# Reading the interface between a nanobody and ThiS

The nanobody in this post covers a patch of strands and neighbouring loops on the bacterial sulfur carrier protein ThiS, together with its glycine-rich C-terminal tail. The surface mixes hydrophobic side chains, charged residues and exposed backbone.

Target sequence: MEIVVNGRPQAVPDESTLLDVLRSLSIDPSRVAIELNEEIVRKADWENTRLTSGARLEIVHFVGGGLR

Starting nanobody: QVQLQESGGGLVQAGGSLRLSCTTSGFTRRTKILSWFRQAPGEEREFVGAIVWQIGITDYADSVEGRFTISRDNAKNTFYLQMNSLKTEDTAVYYCARTTRLFIFYGRPEVYFVWGQGTQVTVSS

Here is the predicted structure of the unmutated complex.
Amino acid sequence: MEIVVNGRPQAVPDESTLLDVLRSLSIDPSRVAIELNEEIVRKADWENTRLTSGARLEIVHFVGGGLR
Amino acid sequence: QVQLQESGGGLVQAGGSLRLSCTTSGFTRRTKILSWFRQAPGEEREFVGAIVWQIGITDYADSVEGRFTISRDNAKNTFYLQMNSLKTEDTAVYYCARTTRLFIFYGRPEVYFVWGQGTQVTVSS
Repeated sequence: MEIVVNGRPQAVPDESTLLDVLRSLSIDPSRVAIELNEEIVRKADWENTRLTSGARLEIVHFVGGGLR
Repeated sequence: QVQLQESGGGLVQAGGSLRLSCTTSGFTRRTKILSWFRQAPGEEREFVGAIVWQIGITDYADSVEGRFTISRDNAKNTFYLQMNSLKTEDTAVYYCARTTRLFIFYGRPEVYFVWGQGTQVTVSS
């Protein structure tokens, strides 16, 4: 299935969880805020959050004033 | 309608401390990032620090890391900038700002649509 990560298309396996996507992108979970379809998802919920096709993720690392 | 109001600015000697407050009439679940910016005369607004309101993650500009701390009080709809070990270079008008989007560009003033009026901080030698 295809999702949108930080405004860019990303192919992921069907039935991927939010945590699966983070692992596939090699994202360090420390100091990361995630928004799924405009709602923040708490870290405790990442493993149990299943994605659907067309899901919109914003993944932001809170270091160094962010990406400029 | 006034969305954000800063307070707590003033004159302080170098090495001193000051706490700024930013109060809003109300946060909704749409509030994502609250930030502090500052502007010295003749300069552009400079990122100071940010907090993700719902989860409490913070970040700071390198120039203030270790000296400034952002905290929040959900019950008072207020977030704070604790400024320690102040330097004359910290002299500026300090602004709070809010965005309803979780942006990777949270250090850029252009992503903020709601701003306070500013509070002056003056650090004397």

Every structure and outcome here is a model's prediction, untested by experiment. Each variant is built from and compared with the parent sequence, meaning the best design so far. Residues belong to the nanobody unless marked as the target's, and CDR1, CDR2 and CDR3 are its binding loops.

1. Do Q54Y, I55V and Y106F make the nanobody a weaker predicted binder? In CDR2, Q54 contacts target I40 and R42, and I55 touches target A33. In CDR3, Y106 lies against target V60 and F62 and hydrogen-bonds to the tail's backbone. Yes, weaker. The variant has no reliable pose, and the loss cannot be assigned to any one substitution.

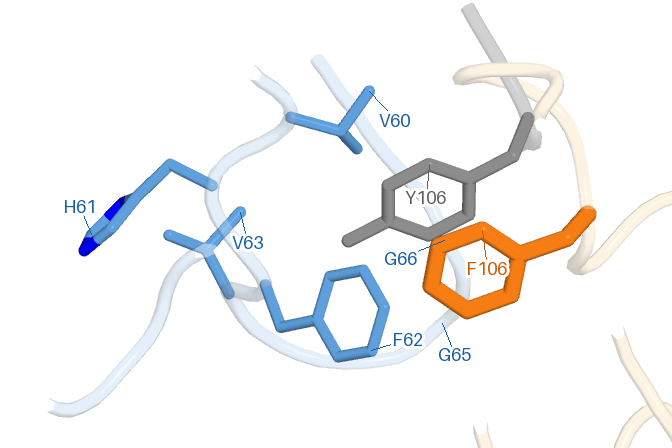
Y106F beside target V60, F62, V63 and G66, with the old side chain gray, the new one orange and target residues blue. The close-ups each come from a single predicted structure, whose polar contacts are dashed; the text goes by what most predictions agree on, which may be fewer bonds.

2. Should F105Y be considered a predicted gain-of-binding variant? F105, in CDR3, rests against target L67 near the tip of the tail. Yes, it gains binding and becomes the parent sequence. Tyrosine keeps that contact, while L102 picks up target I40. The added hydroxyl has no evident partner, so the contacts do not fully explain the gain.

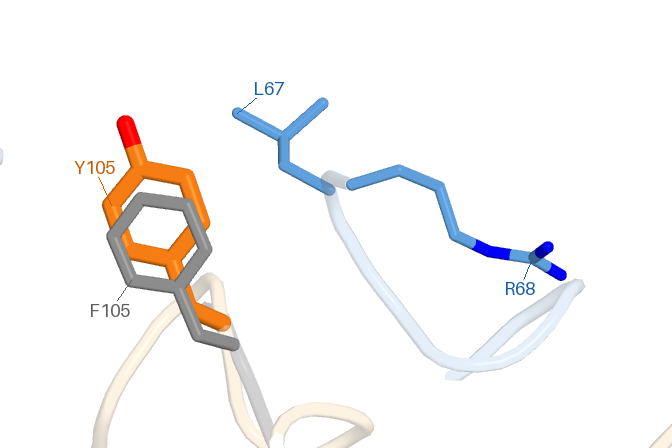
F105Y beside target L67 and R68.

3. Up, down or flat: how do R29S, Y105F and Y106R affect predicted binding? R29, in CDR1, forms a salt bridge with target E39, Y105 touches target L67, and Y106 hydrogen-bonds to the backbone of target H61, V63 and G66. Far down, with no dependable pose. Losing the salt bridge and putting a charge beside target V60 and F62 may both contribute.

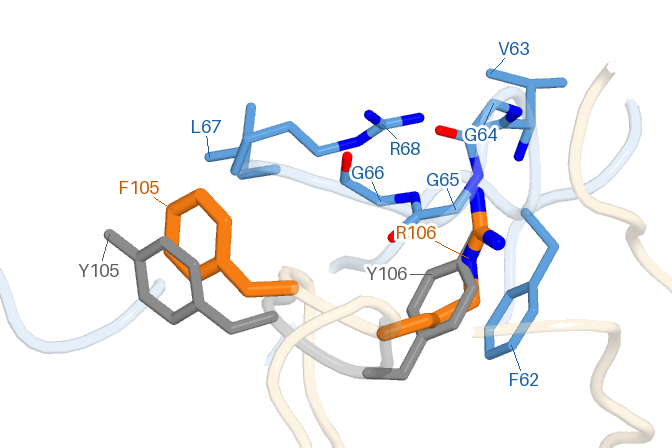
Y106R and Y105F overlaid on the parent's pose, with target F62 through R68.

4. Does Y106F alone weaken predicted binding? The tyrosine sits against target V60, F62, G65 and G66 while hydrogen-bonding to the target backbone. Yes, it does. Phenylalanine keeps the packing but loses the hydrogen bonds, and packing also lapses between K32 and target E35 and between L102 and target I40. Since only a hydroxyl is removed, that group probably helps hold the flexible tail.

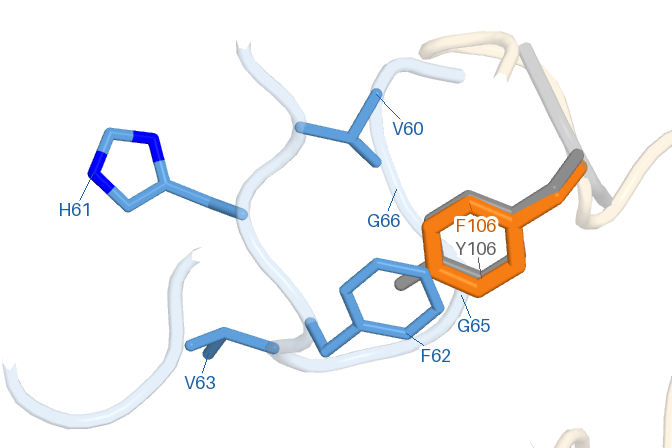
Y106F among target V60, H61, F62, V63, G65 and G66.

5. Should R29L, I33R and Y106W count as a gain in modelled binding? R29 pairs with target E39, I33 in CDR1 touches target F62, and Y106 meets the same ring and the tail. No, the variant loses heavily, and its placement is uncertain. Plausible causes include the missing charge pair, an arginine at a hydrophobic contact and a bulky tryptophan lacking tyrosine's hydroxyl.

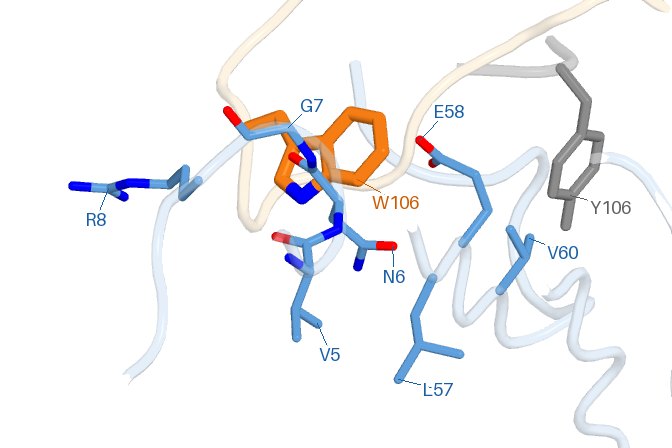
Y106W overlaid on the parent's pose, with target V5 through R8, L57, E58 and V60.

6. Do V52F and D59N send predicted binding up, down or leave it flat? Both CDR2 residues touch target F62, and D59 also hydrogen-bonds to the backbone of target G64 and G65. Sharply down. Without a trustworthy pose the reasons are guesses: phenylalanine may crowd target F62, and neutral asparagine may accept backbone hydrogen bonds less well than aspartate.

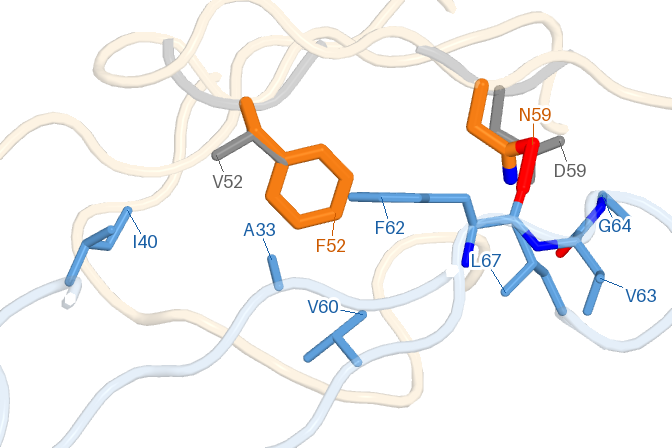
D59N and V52F near target A33, I40, F62, V63 and G64.

7. Does T100A make the nanobody a weaker binder in the model? T100, in CDR3, only grazes target E35. Yes, far weaker, and no clear pose emerges. So slight a contact does not explain the loss. Threonine may instead support the shape of CDR3 through its hydroxyl or its branched side chain.

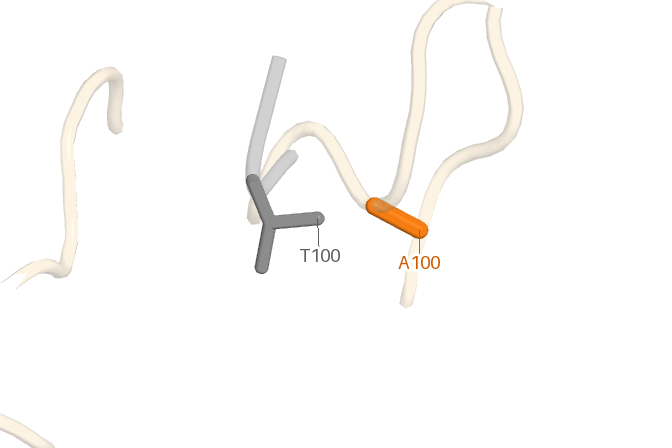
T100A overlaid on the parent's pose, with no target residue close enough to draw.

8. Is R29E with L102S a predicted gain-of-binding variant? R29 pairs with target E39, while L102 in CDR3 nestles among target A33, I34, E35, I40, V60 and F62. No, it loses a great deal and cannot be placed reliably. Glutamate may repel target E39, and serine is probably too small and polar to cover the strands as leucine does.

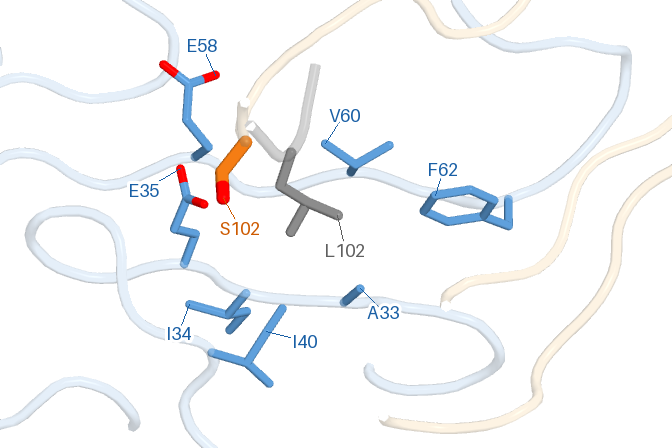
L102S overlaid on the parent's pose, near target A33, I34, E35, V60 and F62.

9. Up, down or flat: where do I55D, L102I and R108E take computed binding? I55 touches target A33, L102 covers the strands, and R108 in CDR3 lies against target R68 and hydrogen-bonds to its backbone. Far down, leaving the new contacts unknown. Aspartate may be a poor neighbour for target A33, and isoleucine's earlier branch may not fit leucine's space, but neither is tested alone.

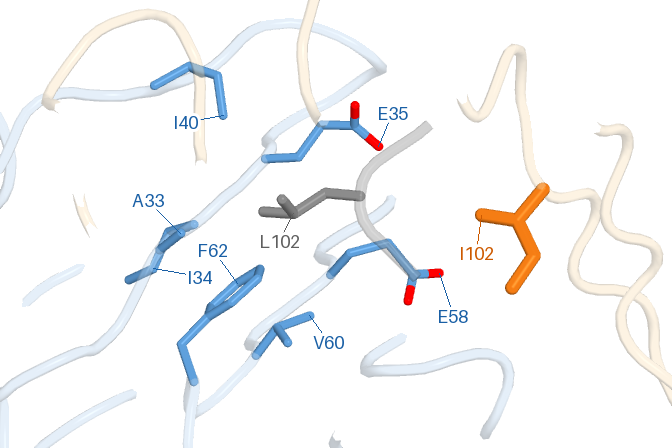
L102I overlaid on the parent's pose, near target A33, E35, I40, V60 and F62.

10. Are I57M and Y106W expected to weaken binding? I57, in CDR2, leans on target R31 and F62, and Y106 spans target V60, F62 and the tail. Yes, greatly, and the pose is unresolved. Tryptophan at 106 again accompanies a large loss, which suggests a poor fit, though the flexible methionine may share the blame.

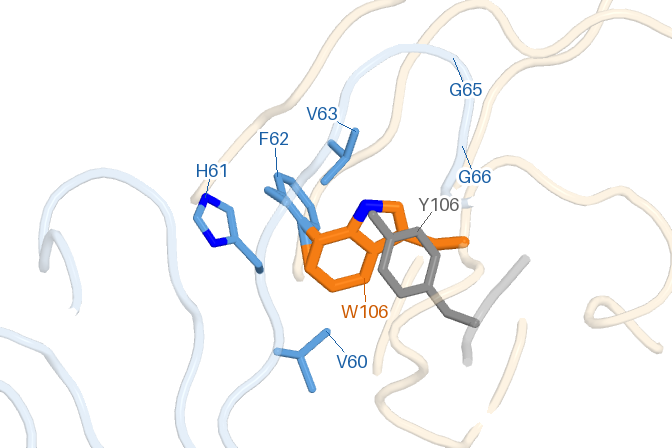
Y106W beside target V60, F62, V63 and G66.

11. Should D59M, I104V and Y106W be considered a predicted gain? D59 and Y106 hydrogen-bond to the tail, while I104 in CDR3 touches target V60 and L67 and pairs backbone to backbone with the latter. No, they bring a large loss, with no convincing pose. Methionine and tryptophan probably cannot reproduce the bonds to the tail, and valine offers less hydrophobic surface than isoleucine.

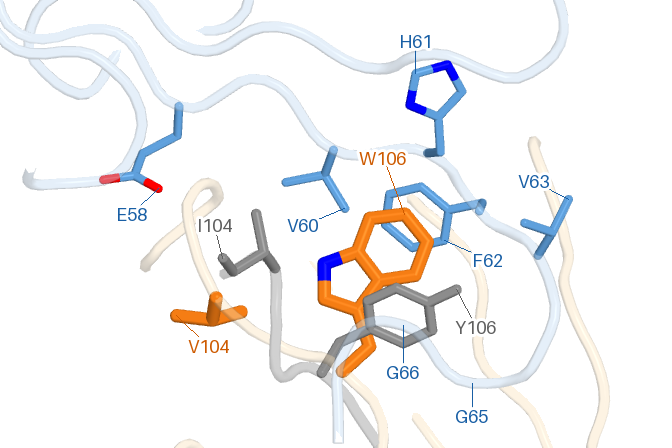
Y106W and I104V overlaid on the parent's pose, near target E58, V60, F62 and G66.

12. Is modelled binding up, down or flat with I57L, F103S and F113D? I57 contacts target R31 and F62, while in CDR3, F103 just brushes target V60 and F113 makes no lasting contact. Up, and all three join the parent sequence. L57 keeps its partners and adds target V32 and A33, while S103 and D113 stay peripheral. Packing of K32 on target E35 and of L102 on target I40 is lost. Leucine's shape may suit this spot better, although its contribution is not isolated.

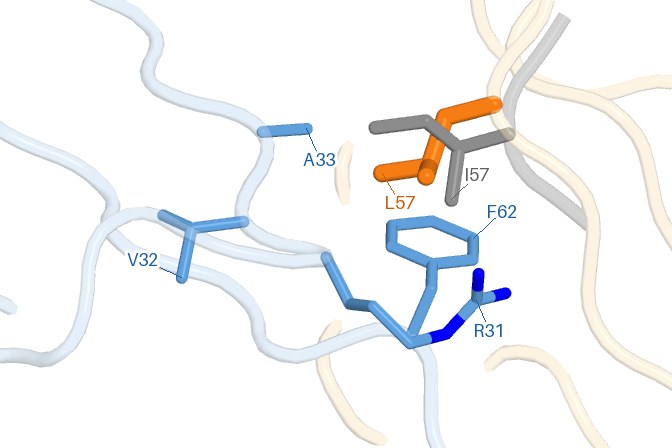
I57L beside target R31, V32, A33 and F62.

13. Do D59G, L102T and I104V make a weaker predicted binder? D59 holds the backbone of target G64 and G65, L102 sits on the strands, and I104 touches target V60 and L67. Yes, much weaker, with no settled pose. Every side chain shrinks, which probably removes hydrogen bonds and hydrophobic packing together.

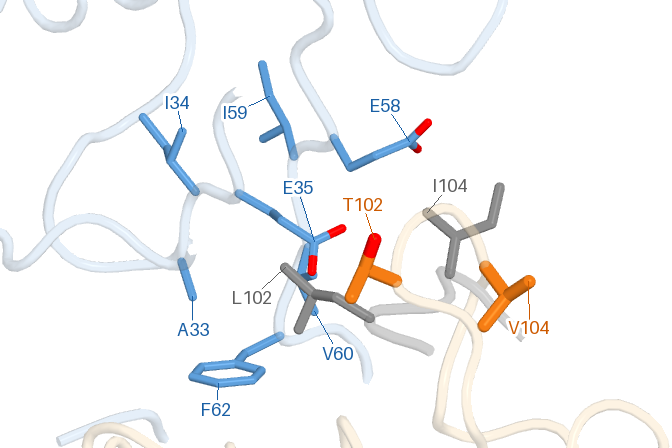
L102T and I104V near target A33, I34, E35, V60 and F62.

14. Do D59R, Y105F and Y106F qualify as a gain in computed binding? All three original residues meet the tail, D59 at target G64 and G65, Y105 at target L67, and Y106 at target V63 and G66. No, binding falls steeply and the pose is uncertain. Arginine is long and cannot accept hydrogen bonds as aspartate does, which may compound the loss of the Y106 hydroxyl.

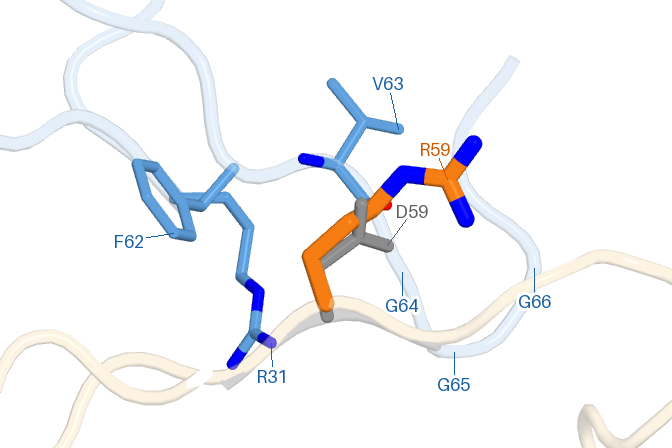
D59R near target R31 and F62 through G66.

15. Up, down or flat: what do I104L and R108Q do to predicted binding? I104 rests on target V60 and L67, and R108 lies along target R68, hydrogen-bonded to its backbone. Up, and both enter the parent sequence. L104 keeps the same contacts, including the backbone bond to target L67, while Q108 only skims target L67 and R68. These contacts do not explain the gain. Leucine may fit more comfortably, or removing a positive charge near target R68 may help.

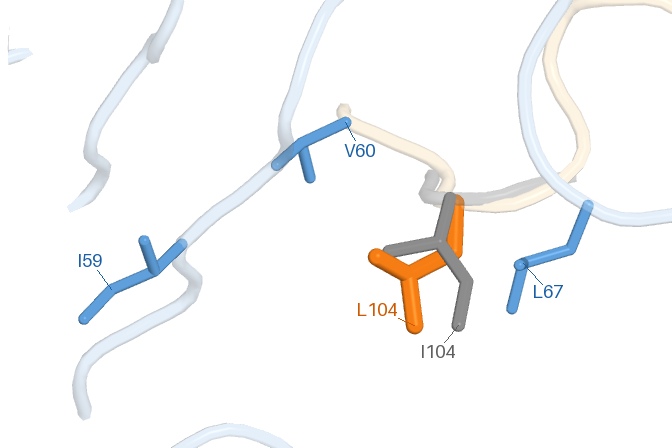
I104L beside target I59, V60 and L67.

16. Do Y105R and Y106F weaken modelled binding? Y105 now lies against target L67 and R68, and Y106 contacts target V60, F62, G65 and G66, with hydrogen bonds to the tail. Yes, by a wide margin. R105 hardly reaches target L67, and F106 retains only packing against target F62 and G66. Losing a ring and the neighbouring hydroxyl probably loosens the hold of CDR3 on the tail.

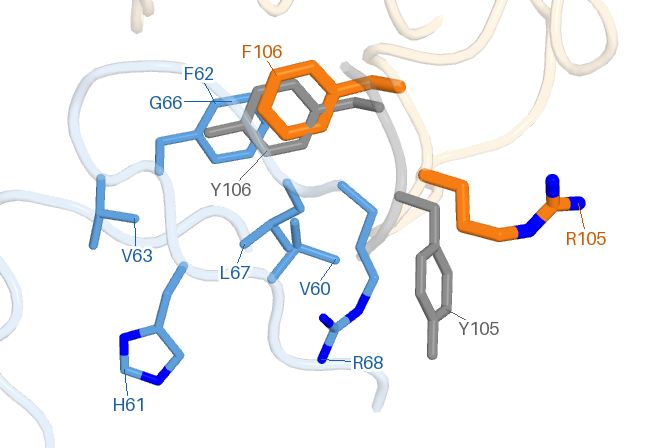
Y106F and Y105R near target V60, F62, G66, L67 and R68.

The best design overall is variant 15, which carries I57L, F103S, I104L, F105Y, R108Q and F113D. It is predicted to bind far better than the starting nanobody, with moderate confidence in the modelled interface.

Final nanobody: QVQLQESGGGLVQAGGSLRLSCTTSGFTRRTKILSWFRQAPGEEREFVGAIVWQIGLTDYADSVEGRFTISRDNAKNTFYLQMNSLKTEDTAVYYCARTTRLSLYYGQPEVYDVWGQGTQVTVSS

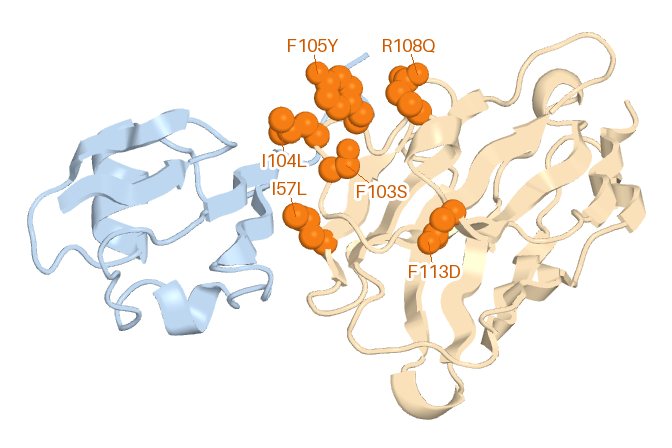
The whole final complex, with ThiS pale blue, the nanobody pale orange and side chains that differ from the start as orange spheres.

So what does ThiS want from a binder? The predictions favor well-fitted hydrophobic side chains over target A33, V60 and F62, supplied here by I33, V52, I55 and the leucines at 57, 102 and 104. Around that patch, K32 forms a salt bridge with target E35, and Q54 and T58 make backbone hydrogen bonds to target R42 and R31, respectively.

The tail's glycines offer only backbone, and there the predictions favor hydrogen-bonding partners: aspartate at 59, tyrosine with its hydroxyl at 106, and the main chain of L104 and G107. Tyrosine is also preferred at 105, against target L67, and threonine is worth keeping at 100 despite its minimal contact.

The predictions argue most directly against Y106F and T100A, each tested alone. Variants with several substitutions also suggest avoiding charges at 33, 55 and 106, extra bulk at 52 and 106, smaller or β-branched residues at 102, and replacement of D59.